# An antibody Fv against an Actinomadura ATP/GTP-binding protein

The target was an ATP/GTP-binding protein from Actinomadura, possibly a single domain of it.

Target sequence: MAAAKSSAELPAPIVHTAPDGKTYVRIRTSLWVDGFRVVKTDPIGGGGQSIQATADPVSVTWNMGESRKRCEDAGSKSGETCNYTYKRSSTGQPSGAYQITATITWNLTWSCDGPACAPTGGDLGAETVTSQPTPLVVSEIQTNTGQ

Starting Fv: VH: QVQLQQSGADLVRPGASVKLSCTASGFTYFLQYFHWVKQRPEQGLEWIGRIDYTDGTPKYAPKFQDKATLTADTSSNTAYLQLSSLTSEDTAVYYCGRAADLASWGQGTTLTVSS VL: DIVMTQSQKLMSTSVGDRVSITCKASQIIDGDVAWYQQKPGQSPKPLIYLASKRYTGVPDRFTGSGSGTDFTLTINNVQSDDLADYFCLQLLDDPLTFGAGTKLELK

Predicted starting complex, target first:
Amino acid sequence: MAAAKSSAELPAPIVHTAPDGKTYVRIRTSLWVDGFRVVKTDPIGGGGQSIQATADPVSVTWNMGESRKRCEDAGSKSGETCNYTYKRSSTGQPSGAYQITATITWNLTWSCDGPACAPTGGDLGAETVTSQPTPLVVSEIQTNTGQ
Amino acid sequence: QVQLQQSGADLVRPGASVKLSCTASGFTYFLQYFHWVKQRPEQGLEWIGRIDYTDGTPKYAPKFQDKATLTADTSSNTAYLQLSSLTSEDTAVYYCGRAADLASWGQGTTLTVSS
Amino acid sequence: DIVMTQSQKLMSTSVGDRVSITCKASQIIDGDVAWYQQKPGQSPKPLIYLASKRYTGVPDRFTGSGSGTDFTLTINNVQSDDLADYFCLQLLDDPLTFGAGTKLELK
């Protein structure tokens, strides 16, 4: 008799930015995460049936300190699909930095493969997992107009 | 399918404590959290908190931080909600749920606090 | 805290009508919204998750839509069995928060 298994662990996202650690007001900062991948349990079965759960990552919601931004993918270093542009420096923040986080939203499903499966799958709902805070210093771009 | 069975209705005196239970069965893959929700007609649905079933770490809504204690027993697939220093404001139906979107709900436990 | 506002507390309808129940978030939450149906003496029944996905077994006359801060549950071809309270939930940020509910009744 196969024992019921408790939930498998969903990966916590690991935050990345470019520039790393410091950026500037009005400069586009690239955002991306590790951990944005499909996760599946090993199939569990007996008697001609096999059951497997799947977690599909749906989105990454970034808390940038100033506001939140949702990206529909993991992002990349290029920032083409997921980026943020600050309006204010981090000077007024504790420790002089924003503490940014990323939250992956997961869609959870299960499937059953085999001739006796009824139903052949279903919904388990959605879960979210949030990264550790990552400090990001945001500086002003200073220009002298002269006089 | 995830099924959640909650402990039965309870009638208690003010000042007492109570411990409610919620036992899960069925598919629990990736379902890391048990959530607890309070329902009163005037107050609607209020999230009390969640417990990470895998390591026993709780998180509370600020309103309930001094009222509720969440625990879990992984061997029995059971989560517990303890409510302390009971008052008439604690009279409610209490639900447990699984997944962050509460895709599964227990049948509810009615708690009545009466002198 | 993210406040979920259902401005319509009570809606009267007739069988066969199309009804839209709204929920507005105080902050951008985009797709992290769920909807529930609750009848007296019963637990809430999940209808919609991730703003627009129906749970298995939910009739396709129930549809969820919206993004940003504005979300809608639409019931097409209302049946007498659909008369209930309806609640939204946001799951983006702790504490999780519910709308106050919209009661759907038959006129």

Every structure and binding change here was computed, and none was measured. H: and L: mark the antibody's heavy and light chains, numbered sequentially, and target residues carry no prefix.

The starting Fv lay across the target's strands. In CDR-H1, H:F27 rested on I51, W110 and L124, H:Y29 met I44 and A53, and H:F30 covered a patch around T41 and L108. CDR-H3 hydrogen-bonded to the backbone of A126. The light chain reached N107 and D123 through L:Y49, and R68 through L:Q27 and L:D93.

## CDR-H1 and the surrounding loops

The first variant was H:F30L+H:T54A. H:F30 touched A8, L10, V39 to T41, A53 to A55 and L108, whereas H:T54 had no lasting contact. Computed binding hardly moved, so the starting design remained the current lead. Leucine retained A8, T41, A53 and L108, suggesting that a smaller hydrophobic group could cover the essential part of this patch.

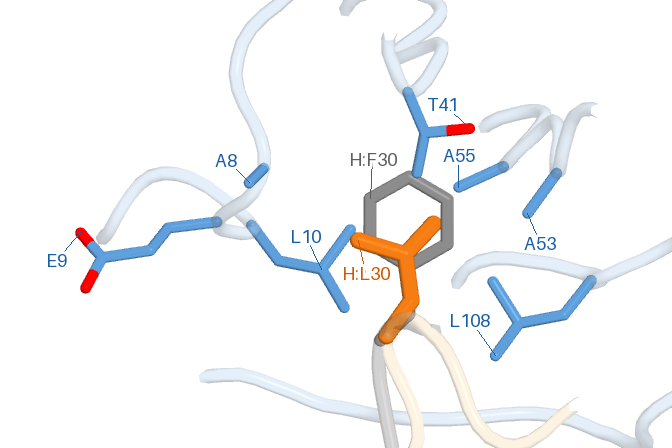
H:F30L near target A8, T41, A53 and L108, with the old side chain gray, the new one orange and target residues blue. Here and below, any dashes link polar atoms that lie close in one sampled model; the description keeps to bonds found in a majority of the models.

H:Y33L+H:A103G replaced a tyrosine that grazed E127 and T128 and an alanine that grazed L124 and G125. The predicted effect was neutral, and neither mutation was kept. H:L33 lay against E127 and bonded to it through its backbone, but lost light-chain hydrogen bonds to R68, T105 and D123 may have offset that gain.

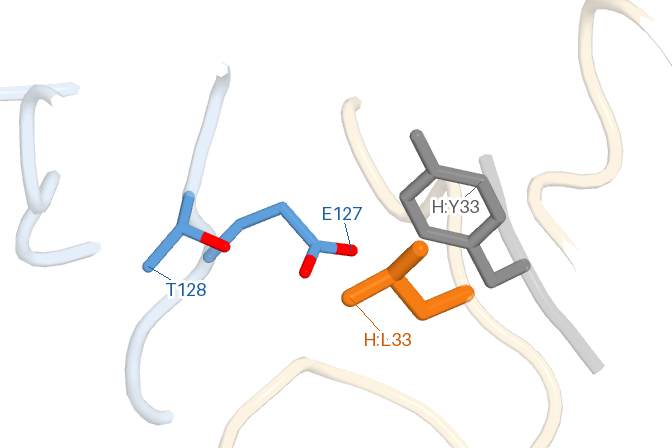
H:Y33L beside target E127 and T128.

In H:F27I+H:Q32R, the outgoing phenylalanine sat on I51, W110 and L124, and the glutamine only brushed L10 and E127. This variant was predicted to bind better and became the current lead. Isoleucine preserved the hydrophobic contacts and added M1, while the backbones of H:R32 and H:Y33 bonded to E127. Firmer attachment to that strand may have outweighed the loss of some light-chain hydrogen bonds, though neither mutation was tested alone.

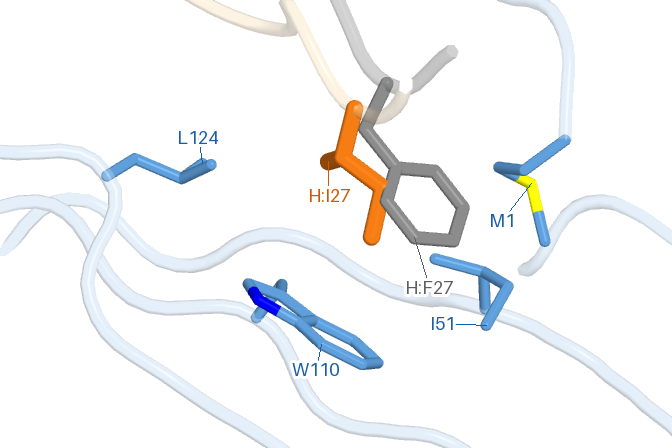
H:F27I with target M1, I51, W110 and L124.

H:G26Y+H:D101E+L:L50I altered three loops. H:G26 skimmed A2, H:D101 lay on G125 and A126 and bonded to the A126 backbone, and L:L50 touched V58. Computed binding went down sharply, and the variant was dropped. L:I50 added T105, but H:E101 lost the hydrogen bond. H:I27 also left W110 and L124, and H:Y33 lost its bond to E127. Replacing the flexible glycine may have reshaped CDR-H1.

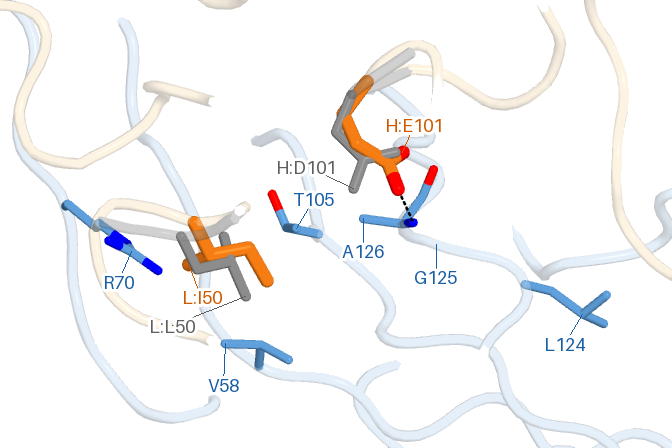
H:D101E and L:L50I near target V58, T105, G125 and A126.

H:I27F+H:Y33H restored the original residue at the position touching M1, I51, W110 and L124, and replaced the tyrosine lying against E127. Predicted binding was about the same, and the current lead stood. Phenylalanine gave up only M1, while histidine added a side-chain hydrogen bond to E127. Either hydrophobic residue seemed acceptable at H:27, although opposing effects could have cancelled.

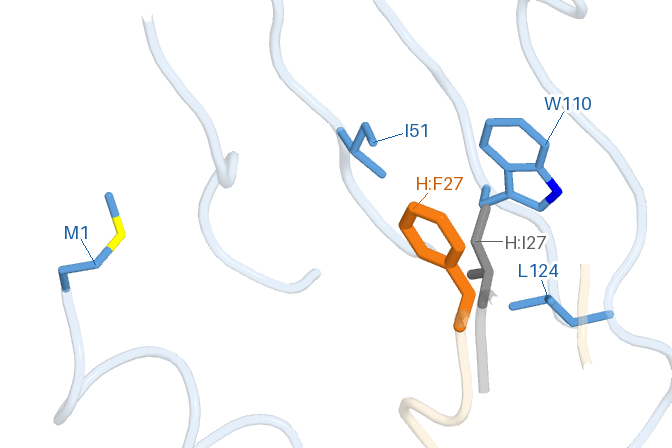
H:I27F with target M1, I51, W110 and L124.

H:I27L+H:Y29K+H:F30D changed the isoleucine on I51, W110 and L124, the tyrosine near T41, I44 and A53, and the phenylalanine on the broad patch around L108. The predicted effect was strongly negative, and the variant was discarded. It could not be placed reliably on the target, so its contacts were unknown. Charged groups are costly to bury, which probably made lysine and aspartate poor substitutes for the aromatic rings.

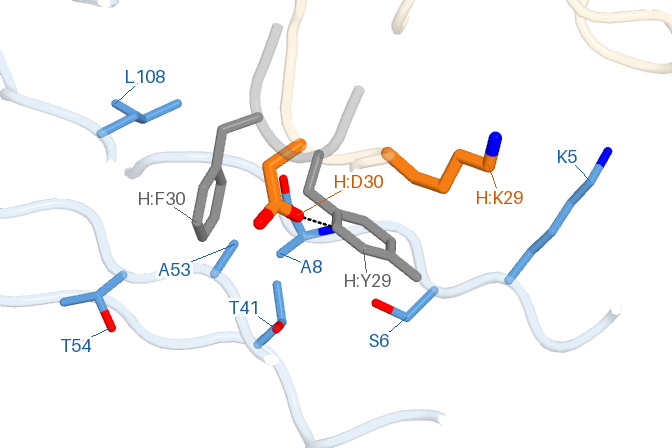
H:F30D and H:Y29K with target residues including K5, T41, A53 and L108.

H:T28I+H:F30D+L:Y55N combined the same replacement of H:F30 with changes to a threonine that brushed A4 and a tyrosine that brushed D123 and G125. It was predicted to bind much worse and was set aside. Again, no trustworthy pose emerged. The shared aspartate was the likeliest cause, given its mostly nonpolar surroundings, but it was never isolated.

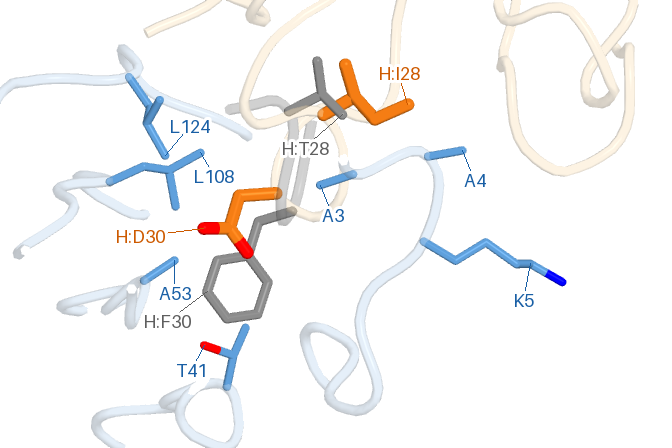
H:F30D and H:T28I overlaid on the earlier design's pose, near target A4, T41, A53 and L108.

## Along the strand from G121 to V129

H:G26N+L:T56N replaced the glycine near A2 and a threonine that bonded to D123 through both backbone and side chain. Computed binding went down, leaving the current lead in place. L:N56 reached G121 and G122 but kept only its backbone bond to D123, and H:N26 made no persistent contact. As with H:G26Y, H:I27 came away from W110 and L124 and H:Y33 lost its E127 bond. The repetition suggested that the loop's shape depended on glycine.

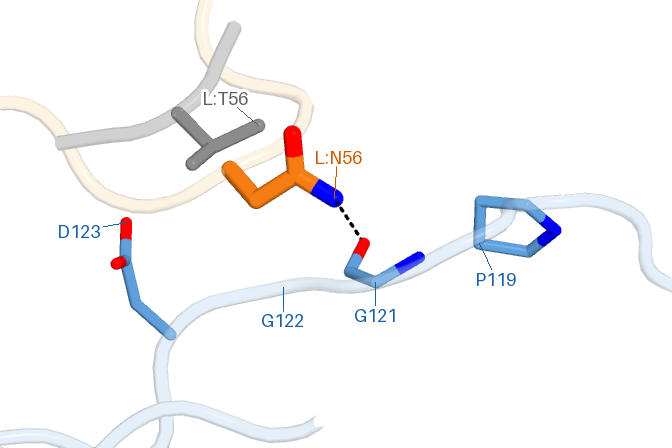
L:T56N beside target G121, G122 and D123.

Before H:L31Q+H:R32E+L:L50Q, H:L31 lightly touched L108, L124 and E127, the H:R32 backbone bonded to E127, and L:L50 rested on V58. The predicted effect was large and negative, so none was retained. The glutamines found hydrogen bonds, H:Q31 to the L124 backbone and L:Q50 to N107. However, H:32 and H:33 both lost their bonds to E127, and L:Y49 lost its bond to N107. Repulsion between H:E32 and E127 may have loosened the loop.

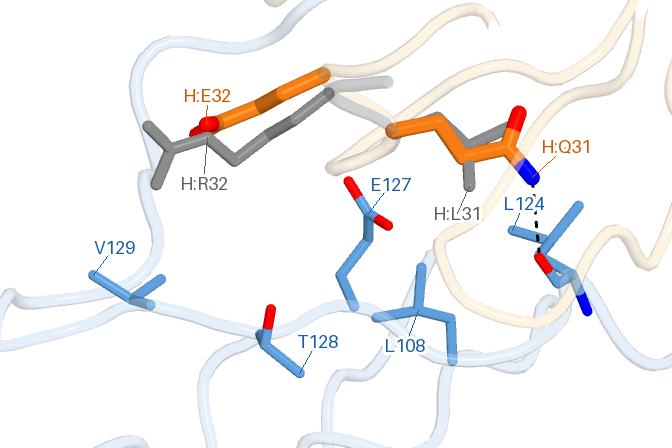
H:L31Q and H:R32E near target L108, L124, E127 and V129.

H:F30L+H:A99S+L:D93E involved the phenylalanine on the T41 and A53 patch, an alanine skimming L124 to E127, and an aspartate salt-bridged to R68. Computed binding went up, making this the current lead. H:L30 touched A8, E9, T41 and A53, H:S99 settled against E127, and L:E93 preserved the salt bridge. L:Y49 regained its bond to D123 and, with L:Y55, contacted G125. Since H:F30L had appeared in a neutral variant, the benefit may have come from the other mutations or from the combination.

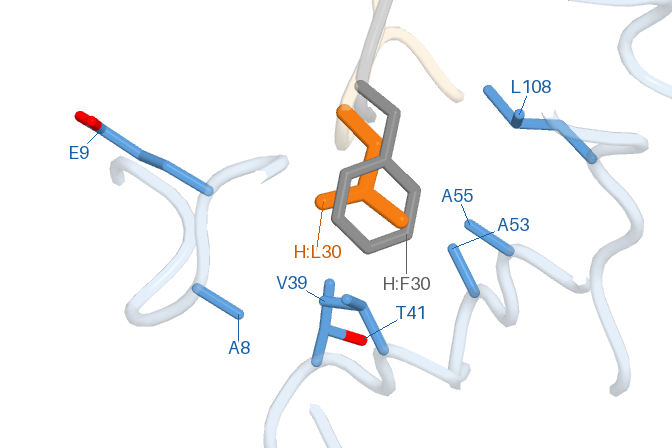
H:F30L with target residues including A8, E9, T41 and A53.

H:S99D+L:D30V+L:Y49H replaced the serine against E127, an aspartate against R70, and the framework tyrosine that bonded to N107 and D123 and covered G125. The variant was predicted to bind far worse and was rejected. Its position on the target was too uncertain to assign contacts. Aspartate might have repelled E127, valine removed a favorable charge near R70, and the shorter histidine may have failed to span N107 and D123.

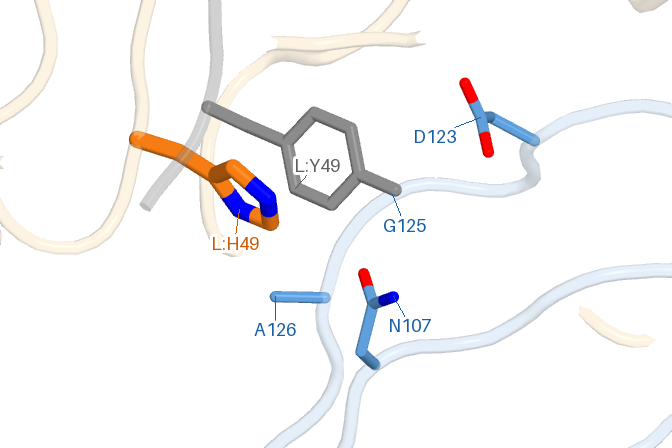
L:Y49H with target N107, D123, G125 and A126.

## H:33 and the CDR3 loops

In H:Y33W+H:D101Y, the old tyrosine bonded to E127 and the T128 backbone, while the aspartate lay on G125 and A126 and bonded to the A126 backbone. There was little predicted effect, and the current lead was unchanged. Tryptophan added another hydrogen bond to T128. H:Y101 kept only packing against A126, but H:S99 now bonded to that residue's backbone, possibly compensating. Both positions appeared to have room for a large ring.

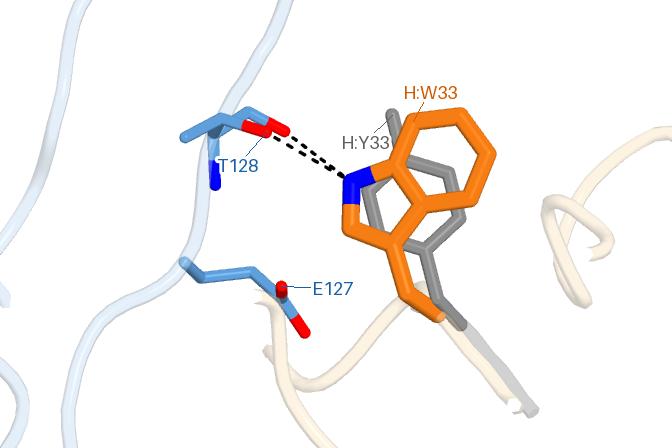
H:Y33W beside target E127 and T128.

H:I27L+H:Y33N+H:A103R changed the isoleucine on I51, W110 and L124, the tyrosine along E127 and T128, and the alanine just reaching L124 and G125. It was predicted to bind worse and was not kept. H:R103 formed a salt bridge with D123, and H:N33 bonded to E127. Yet leucine missed L124, and the bonds from H:A100 to E127 and from L:Y49 to N107 disappeared. The new polar contacts apparently did not repay those losses.

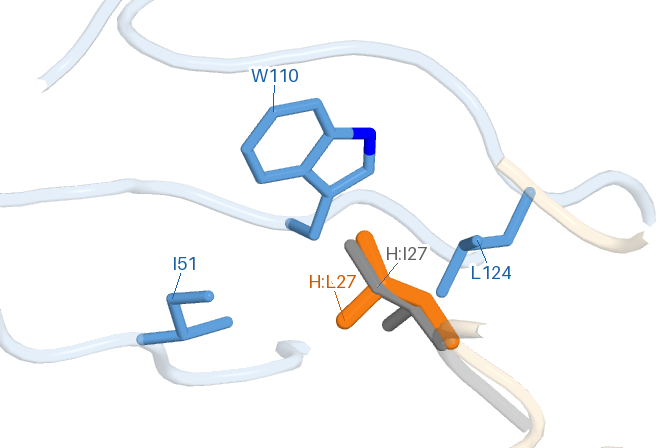
H:I27L with target I51, W110 and L124.

H:Y33H+L:L91F paired a change to that same tyrosine along E127 and T128 with one to a leucine that had no regular target contact. The predicted effect was positive, and both mutations were kept. Histidine traded the T128 bond for a side-chain bond to E127, and L:F91 reached A126. Because H:Y33H had earlier been part of a neutral variant, the added phenylalanine contact was a plausible source of the gain, though it was not tested separately.

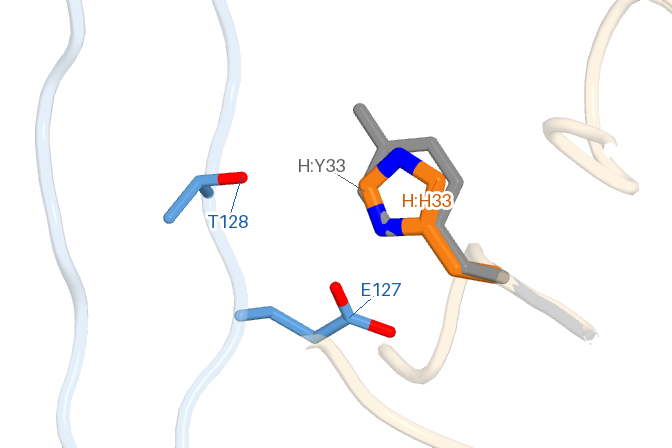
H:Y33H beside target E127 and T128.

## The resulting interface

That variant was the best overall, carrying H:F27I+H:F30L+H:Q32R+H:Y33H+H:A99S+L:L91F+L:D93E. It was predicted to bind far better than the starting Fv, with a confidently modelled interface.

Final Fv: VH: QVQLQQSGADLVRPGASVKLSCTASGITYLLRHFHWVKQRPEQGLEWIGRIDYTDGTPKYAPKFQDKATLTADTSSNTAYLQLSSLTSEDTAVYYCGRSADLASWGQGTTLTVSS VL: DIVMTQSQKLMSTSVGDRVSITCKASQIIDGDVAWYQQKPGQSPKPLIYLASKRYTGVPDRFTGSGSGTDFTLTINNVQSDDLADYFCLQFLEDPLTFGAGTKLELK

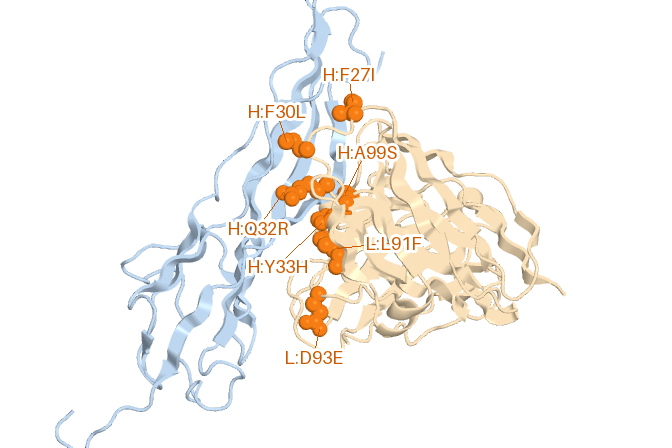
The final complex, with the target pale blue, the Fv pale orange and side chains that differ from the start as orange spheres.

The predictions favor hydrophobic CDR-H1 side chains: isoleucine or phenylalanine at H:27 against I51, W110 and L124, tyrosine at H:29 against I44 and A53, and leucine or phenylalanine at H:30 against T41 and A53. They also favor backbone hydrogen bonds from H:32 and H:33 to E127 and from H:A100 to A126. The best design had arginine at H:32 and histidine at H:33, although H:33 tolerated several side chains.

On the light chain, the favored arrangement has L:Y49 spanning N107 and D123, L:T56 bonding to D123, phenylalanine at L:91 against A126, and an acidic residue at L:93 facing R68. The predictions argue against replacing H:G26, putting charges at H:29 or H:30, or placing acids beside E127 at H:32 or H:99, though each warning rests on combined mutations. New hydrogen bonds or salt bridges did not improve computed binding when CDR-H1 also lost part of its hold on the hydrophobic patch.